Researcher: The target is a helix-turn-helix domain-containing protein from Veillonella: MMLIEKKVLYVAEAASLLGCCAQVVYQLIEAGKLQAYKEEGRKCWRIPAEALDLYIKNCQDSFLAK

The starting design is a 94-residue minibinder: SEEILAEMIRLMRELARVLGGFRRAYRRAYRDLIRALRRARRGGRKRLRIRFNRFVFSIMNAAERNGASPEFVEEIKKYLRRFLKLLEKLEEED

The predicted pose of the binder on its target:
């Protein structure tokens, strides 16, 4: 089940959905908490919607526990 | 199941009233969730869980950014947990 209708997102779009700045998104990617990739010949990260959905679900589970 | 969806809509409207101070931060996520609930009444339920997850995340971030009191956050969580229980019941019916 996809969290958002777009299949792949740029960092700015992911940051907007997460309610954080782009730097936080970069940190999540570096820490392995948010899966992302760069397409050949491109400078920017691409974030699959499934990866974003998984990260959000994990945060939600923690927030709503108890 | 129409009764479950009606209660879910009522819960979200009441929560929106409680959240008046965070409206801008969660407005799109709230609107998308309400639209998904209305569509689900006509049979389209695929996006309901996704919209709920995004709505919860938007509220988490808004509460943190605005320094919401622990008591206010806990009140919000009570509404969200009730909604989640209804969502699980609805998903089990399908």
């Amino acid at each position: 089940m996809m969290l958002i209708e777009k299949k792949v997102l740029y960092v700015a779009e992911a940051a907007s959905l997460l309610g954080c700045c782009a730097q936080v998104v970069y940190q999540l990617i570096e820490a392995g908490k948010l899966q992302a990739y760069k397409e050949e010949g491109r400078k920017c990260w691409r974030i699959p919607a499934e990866a974003l959905d998984l990260y959000i679900k994990n945060c939600q589970d923690s927030f709503l526990a108890k | 199941s129409e009764e479950i969806l009606a209660e879910m809509i009522r819960l979200m409207r009441e929560l929106a009233r409680v959240l008046g101070g965070f409206r801008r931060a969660y407005r799109r996520a709230y609107r998308d969730l309400i639209r998904a609930l209305r569509r689900a009444r006509r049979g389209g339920r695929k996006r309901l869980r996704i919209r709920f997850n995004r709505f919860v995340f938007s509220i988490m971030n808004a509460a943190e950014r605005n320094g919401a009191s622990p008591e206010f956050v806990e009140e919000i969580k009570k509404y969200l947990r009730r909604f989640l229980k209804l969502l699980e019941k609805l998903e089990e019916e399908d």

How does it sit on the target?

Modeller: It has no reliable placement. All structures and binding effects here are computed, with nothing measured at the bench.

Researcher: The first trial is R81K, in binder helix 4, where arginine has no dependable target partner. Does it make the binder stickier?

Modeller: No, it is predicted to be about equally sticky. Lysine keeps the positive charge, the placement stays uncertain, and the starting design stands.

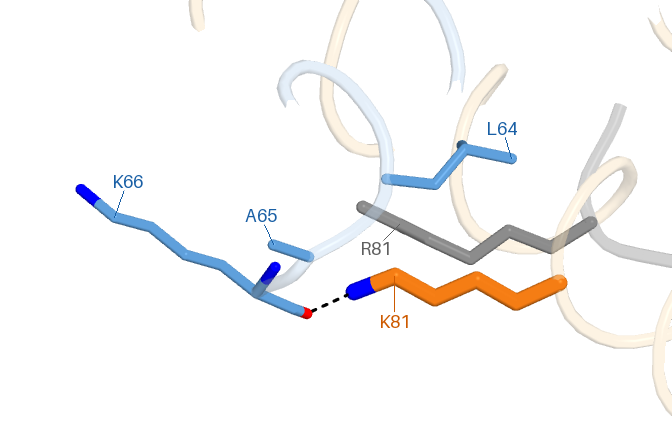
R81K, with the old side chain gray, the new one orange, and target Leu64, Ala65 and Lys66 blue. These views use one predicted model apiece and draw its polar contacts as dashes; the text counts only contacts that most of the models share.

Researcher: How does I50W in helix 3, together with R81W, compare with the start? Neither old residue has an established contact.

Modeller: It probably underperforms in predicted binding and is dropped. Tryptophans offer broad nonpolar surfaces, yet no clear interface forms to explain the loss or single out either substitution.

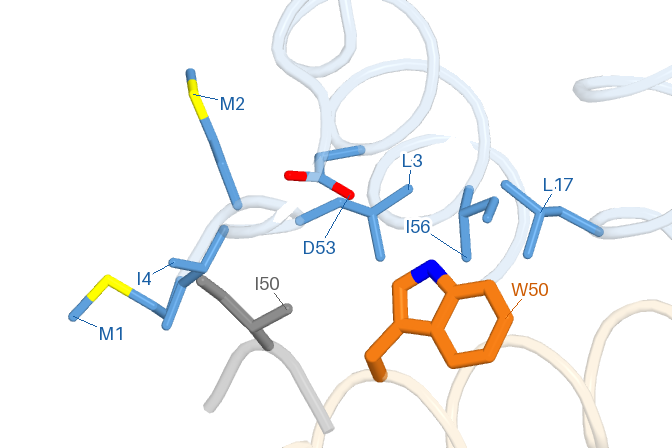
I50W, with target residues including Leu3, Leu17, Asp53 and Ile56.

Researcher: Is R51L, at another helix 3 position with no defined partner, expected to enhance or reduce affinity?

Modeller: Neither is expected. Exchanging a charge for a hydrophobic side chain leaves the docking unresolved.

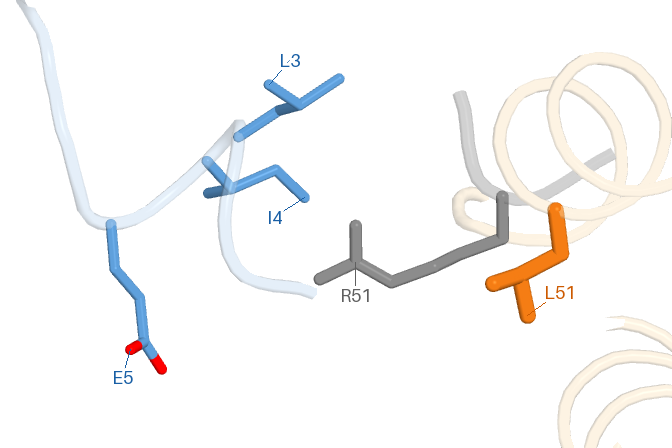
R51L, with target Leu3, Ile4 and Glu5.

Researcher: How would you categorise R47L, early in helix 3, where the arginine's contacts are also unknown?

Modeller: Affinity-neutral in the prediction. This leucine does not settle the binder either.

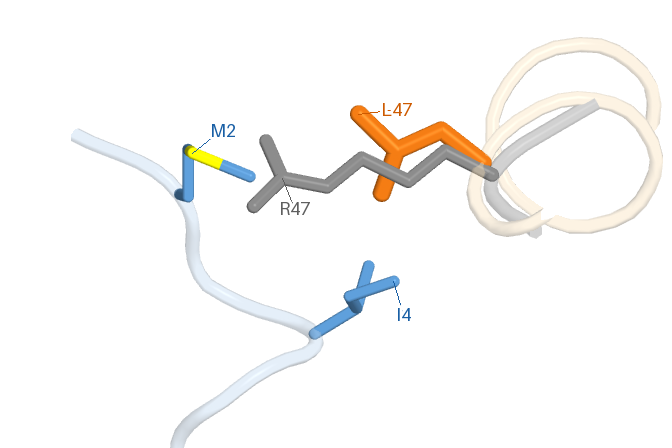
R47L, with the old binder laid onto the new pose beside target Met2 and Ile4.

Researcher: Binder Arg65, at that helix's other end, has no assigned partner. What is the net effect of R65F?

Modeller: No net effect on computed binding. The placement remains doubtful with the aromatic ring.

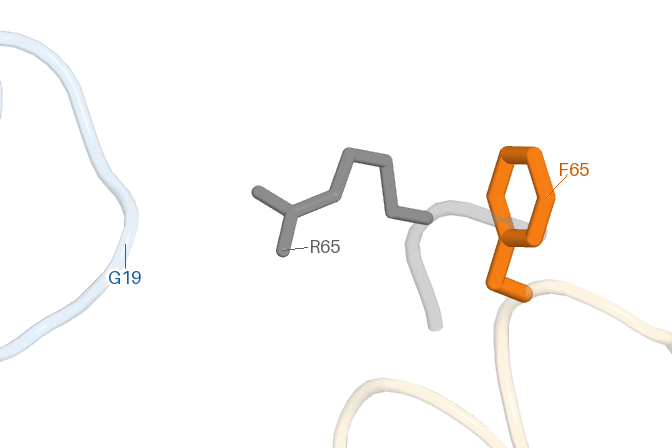
R65F, with target Gly19.

Researcher: Rank F52M against the start. This helix 3 phenylalanine also lacks trustworthy contacts.

Modeller: They look equivalent in predicted affinity. Methionine is more flexible and still hydrophobic, but there is no firm interface to interpret.

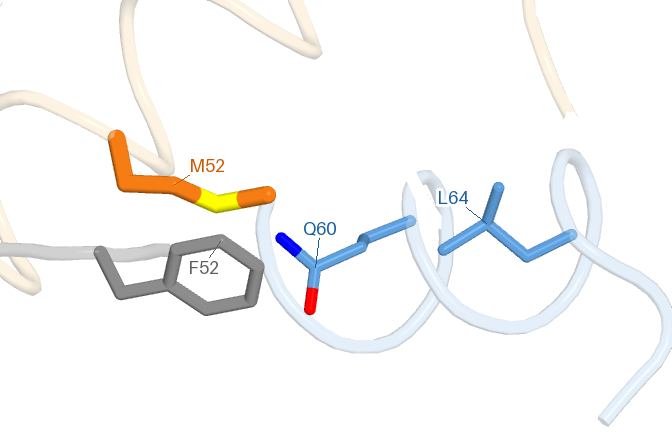
F52M, with target Gln60 and Leu64.

Researcher: Does I50K make the binder stickier? It puts a charge where isoleucine has no clear partner.

Modeller: No, the modelled stickiness is similar and the docking still ambiguous. The start remains the best design so far.

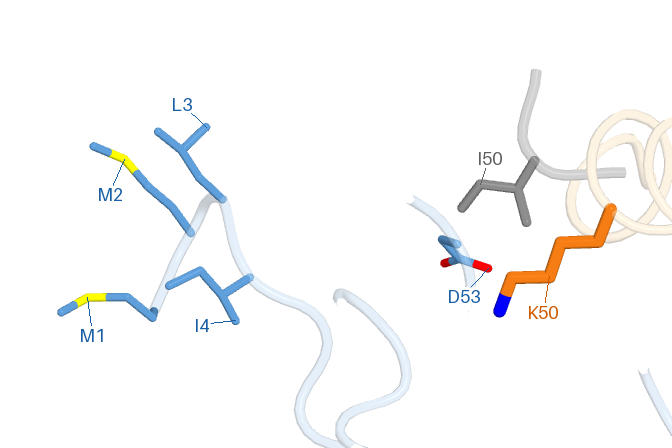
I50K, with target residues including Met2, Leu3 and Asp53.

Researcher: Evaluate N53A, S58K and M60A together, all at helix 3 positions without settled contacts.

Modeller: This variant probably outperforms the start in predicted binding, and all three substitutions carry forward. The binder now has a defined pose. Its Ala53 rests against target Ile56, its Ala60 meets target Phe63, and its Lys58 hydrogen-bonds to the backbone of target Gly19. Small, helix-favoring alanines may let the helix approach closely, though no substitution can be credited alone.

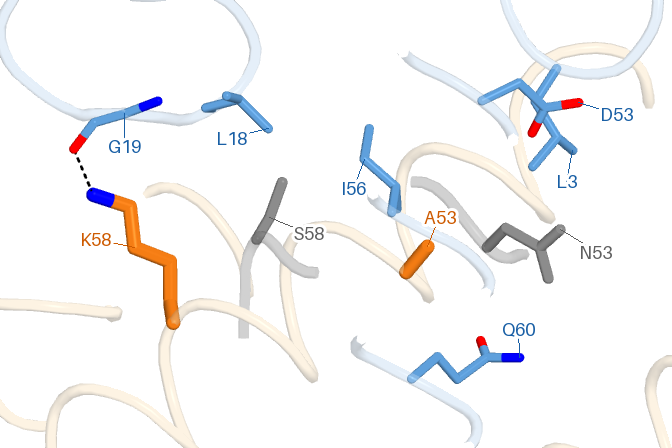
N53A and S58K, with target residues including Leu18, Gly19, Ile56 and Gln60.

Researcher: Should R54Y, K58T and K77W together enhance or reduce affinity? Binder Arg54 hydrogen-bonds to the backbones of target Ser16 and Leu17 and leans on that leucine. Binder Lys58 has its Gly19 bond, while Lys77 in helix 4 bonds to the backbone of target Phe63 and lies against Phe63 and Leu64.

Modeller: They are expected to reduce it greatly and are not kept. The defined pose disappears. Changing three hydrogen-bond donors at once may remove too many anchors.

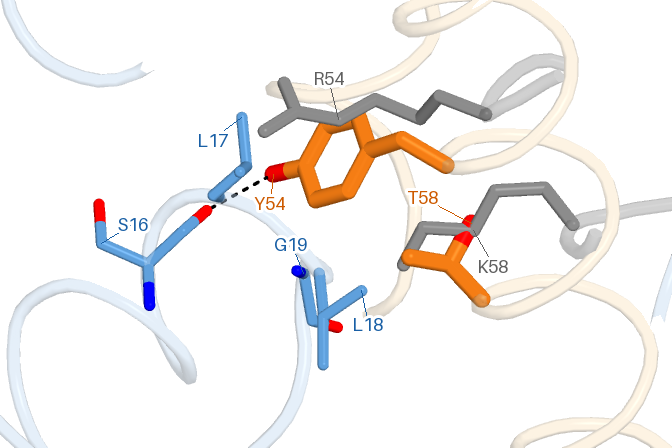
R54Y and K58T, with target Ser16, Leu17, Leu18 and Gly19.

Researcher: Categorise R54Y alone, replacing that helix 3 arginine beside target Ser16 and Leu17.

Modeller: Strongly affinity-enhancing in the prediction, giving the best design so far. Binder Tyr54 keeps the backbone bond and packing with target Leu17 and also reaches target Ile56. Binder Ile50 gives up Ile56, while binder Ala53 gains target Lys57. Tyrosine probably suits this patch because its ring covers nonpolar side chains while its hydroxyl can bond to backbone. The previous loss therefore points to K58T, K77W or the combination.

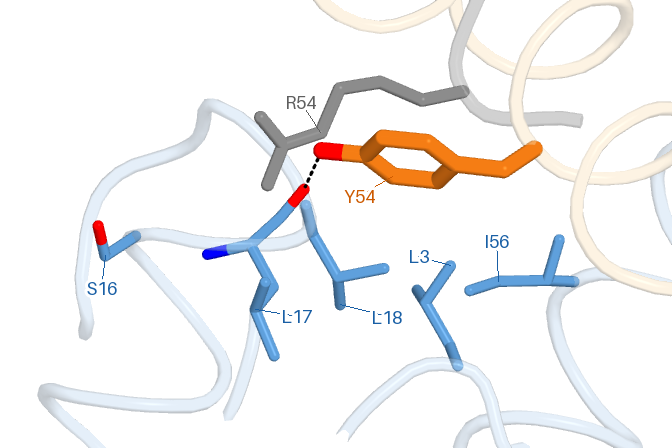
R54Y, with target residues including Leu3, Leu17 and Ile56.

Researcher: What is the net effect of A36E with N61Q? Ala36 in binder helix 2 has no lasting target contact, and Asn61 in helix 3 just grazes target Leu18.

Modeller: A net gain in predicted binding, so both are kept. Binder Gln61 hydrogen-bonds to the backbone of target Leu18, and binder Arg65 to that of Gly19, although binder Phe57 loses target Tyr55. Glutamine's extra reach is a plausible cause, but it is not separated from A36E.

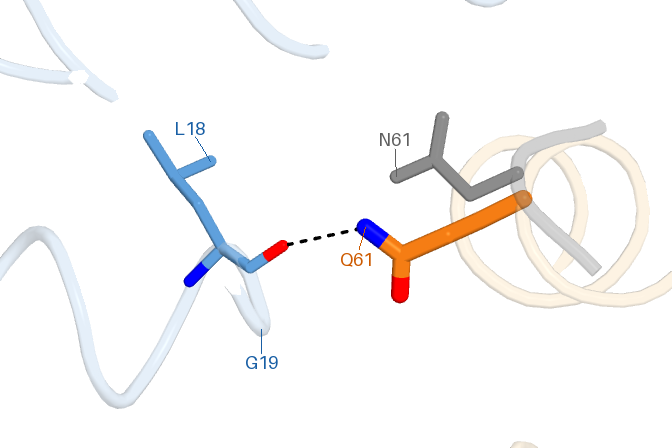
N61Q, with target Leu18 and Gly19.

Researcher: Rank I50T plus R65Q against the best design so far. Binder Ile50 touches target Leu3, Asp53 and Lys57, and Arg65 has that Gly19 bond.

Modeller: The best design so far is predicted to bind more strongly and stays. Binder Thr50 touches target Met2 and Leu3, Gln65 only brushes target Gly19, and binder Phe57 picks up target Ile56. The shorter side chains may cost packing, a useful hydrogen bond, or both.

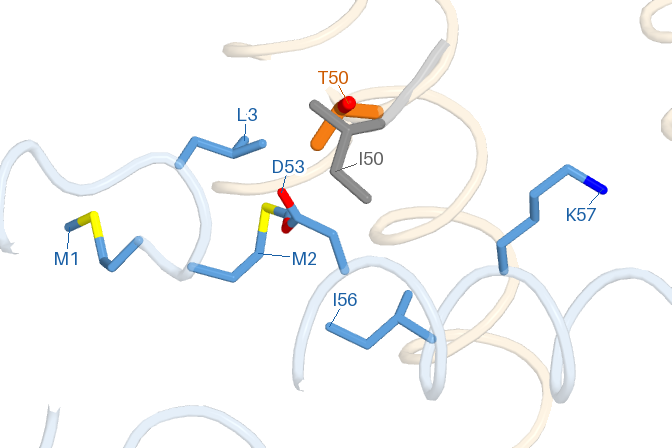
I50T, with target residues including Met2, Leu3, Asp53 and Lys57.

Researcher: Does P70E make the binder stickier? This helix 4 proline has no persistent target contact.

Modeller: No, it is computed to be about as sticky and is not adopted. Glutamate does not engage the target either, which probably explains the tie.

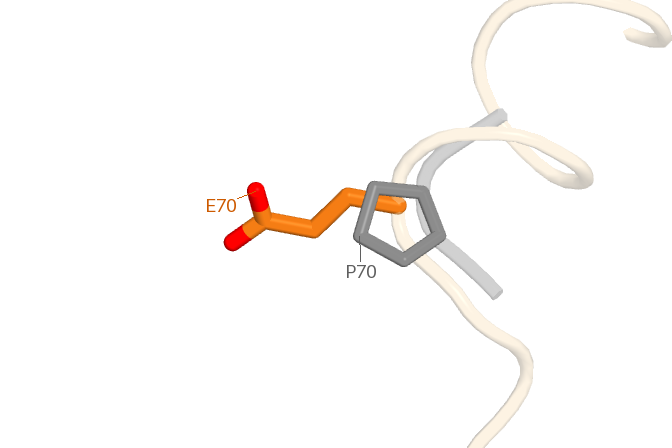
P70E, with no target residue near enough to draw.

Researcher: Evaluate I50K on the current design, where the isoleucine lies against target Leu3, Asp53 and Lys57.

Modeller: It probably matches the best design so far in predicted binding, so isoleucine stays. Binder Lys50 forms a salt bridge with target Asp53, and binder Phe57 gains target Ile56. The charge pair may merely repay the lost packing.

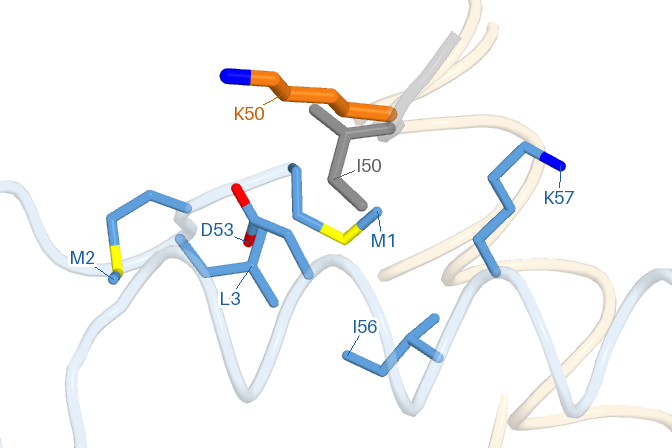
I50K, with target residues including Leu3, Asp53 and Lys57.

Researcher: Are R51Q, A53E and Q61R together expected to enhance or reduce affinity? In binder helix 3, Arg51 skims target Leu3, Ala53 sits against target Lys57 and Gln60, and Gln61 bonds to the backbone of target Leu18.

Modeller: A large reduction is expected, and the set is discarded. Binder Gln51 has no stable contact, Glu53 keeps alanine's partners, and Arg61 bonds to the backbone of target Gly19 instead. Binder Tyr54 loses target Ile56 and binder Phe52 loses target Gln60, despite new contacts elsewhere with target Met2, Tyr55 and Phe63. Larger, charged residues at 53 and 61 may shift the helix, but the blame cannot be divided.

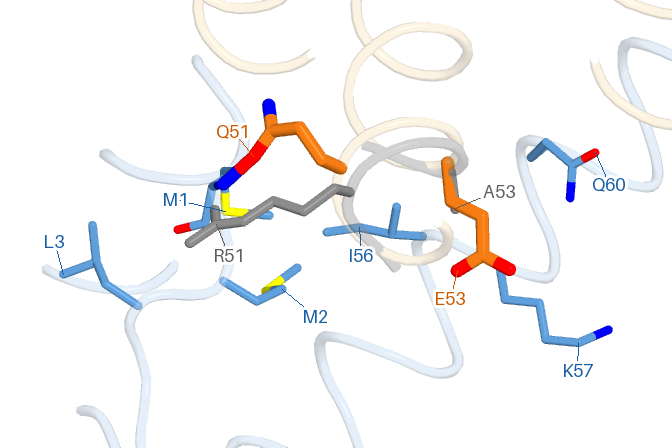
A53E and R51Q, with target residues including Leu3, Lys57 and Gln60.

Researcher: Categorise L5A in binder helix 1 with R45Y in a loop. Neither old residue consistently touches the target.

Modeller: Affinity-neutral as modelled, and not carried forward. Neither new residue engages the target, which may be why. Target Leu64 exchanges contact with binder Phe52 for binder Leu84.

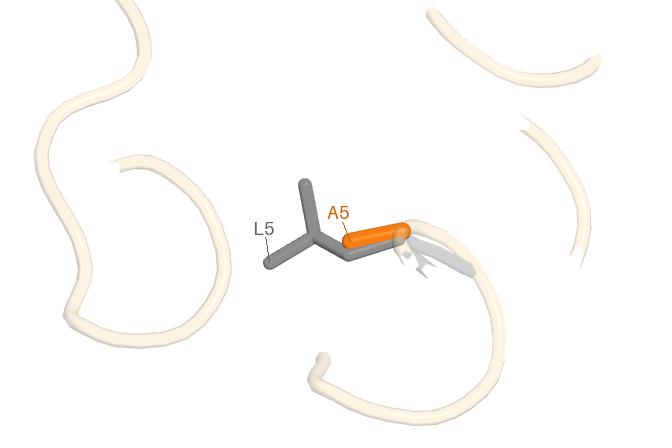
L5A, with no target residue close enough to show.

Researcher: What is the net effect of F57Q? This helix 3 phenylalanine presses against target Leu18 and Cys59.

Modeller: A large net loss in predicted binding, so phenylalanine stays. The binder can no longer be placed reliably. Polar glutamine probably cannot replace the ring's hydrophobic packing, suggesting that this position anchors the interface.

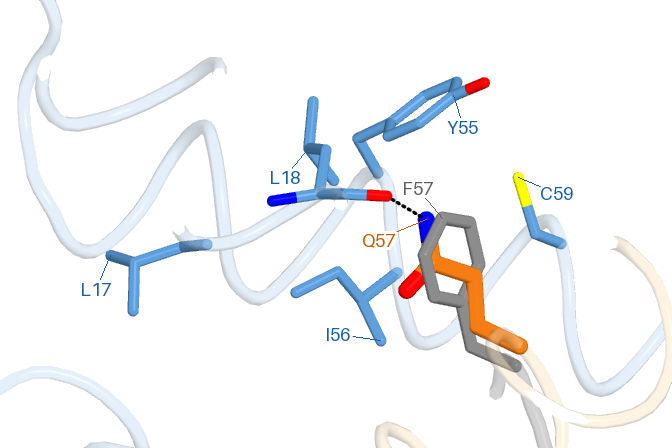
F57Q, with target residues including Leu18, Tyr55 and Cys59.

Researcher: Rank the combination of I50R, V73W and L80W against the best design so far. Binder Ile50 meets target Leu3, Asp53 and Lys57. In binder helix 4, Val73 touches target Phe63, and Leu80 touches target Leu64.

Modeller: The best design so far is predicted to bind far more strongly and is retained. Binder Arg50 touches target Ile4 and salt-bridges to Asp53. Binder Trp80 keeps target Leu64, but Trp73 loses its contact. Binder Phe52, Ala53 and Val56 lose target Leu64, Gln60 and Phe63 respectively, despite gains elsewhere at target Ile56 and Lys66. The bulky tryptophans may disturb the fit along this target helix, though their effect is not isolated.

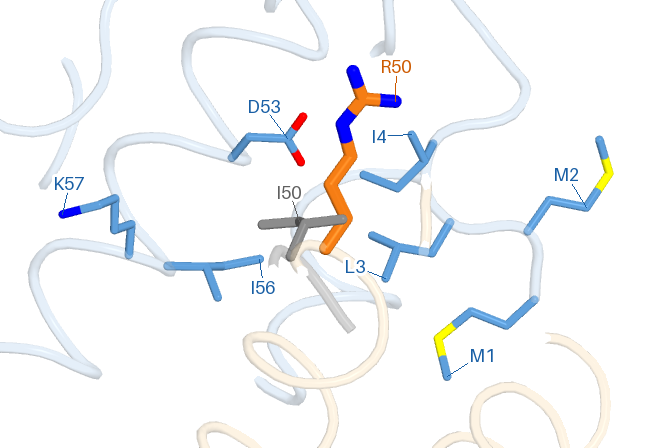
I50R, with target residues including Leu3, Ile4, Asp53 and Lys57.

Researcher: Does R51A make the binder stickier? The arginine makes only glancing contact with target Leu3.

Modeller: No, predicted stickiness is about the same, so it is not kept. Alanine has no regular partner, while binder Ile50 gains target Met2. The arginine probably contributes little.

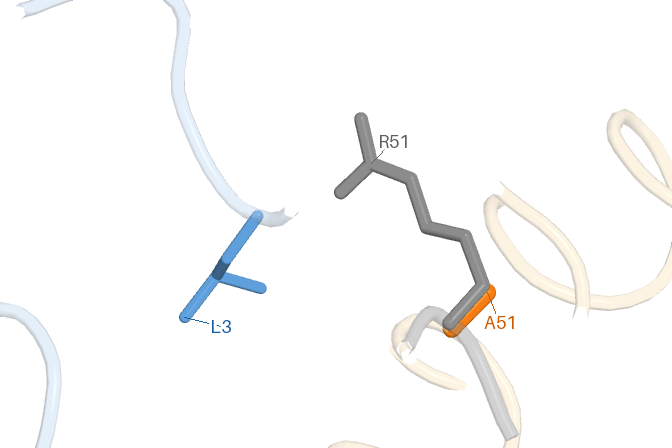
R51A, with target Leu3.

Researcher: Which design is best overall?

Modeller: The one carrying A36E, N53A, R54Y, S58K, M60A and N61Q: SEEILAEMIRLMRELARVLGGFRRAYRRAYRDLIRELRRARRGGRKRLRIRFAYFVFKIAQAAERNGASPEFVEEIKKYLRRFLKLLEKLEEED

It is predicted to bind far better than the start, with a confidently modelled interface.

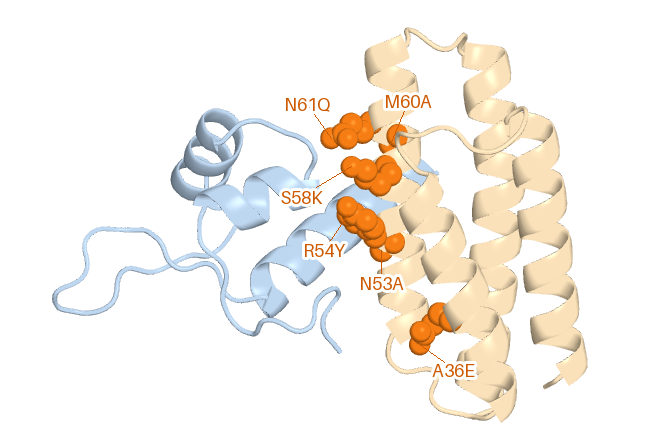
The whole final complex, with the target pale blue, the binder pale orange, and side chains that differ from the start as orange spheres.

Researcher: What does this target want from a binder?

Modeller: The predictions favor hydrophobic packing edged with hydrogen bonds to the target's backbone. The clearest evidence is for two aromatics in binder helix 3: Phe57 against target Leu18 and Cys59, and Tyr54 against target Leu3 and Ile56, with a bond to Leu17. Combined substitutions also support small residues at binder positions 53 and 60, and long donors, Gln61 and Arg65, reaching target Leu18 and Gly19. Binder position 50 accepts isoleucine for packing or lysine for a salt bridge.

Target Phe63 and Leu64 are covered by the binder's nonpolar Phe52, Val56, Ala60, Val73 and Leu80, while its Lys77 and Arg81 bond to their backbone.

The predictions argue against trading binder Phe57 for a polar residue like glutamine. Less certainly, because these changes come in groups, they disfavor tryptophans along helix 4, large charged residues at 53 and 61, and shorter side chains at 50 and 65.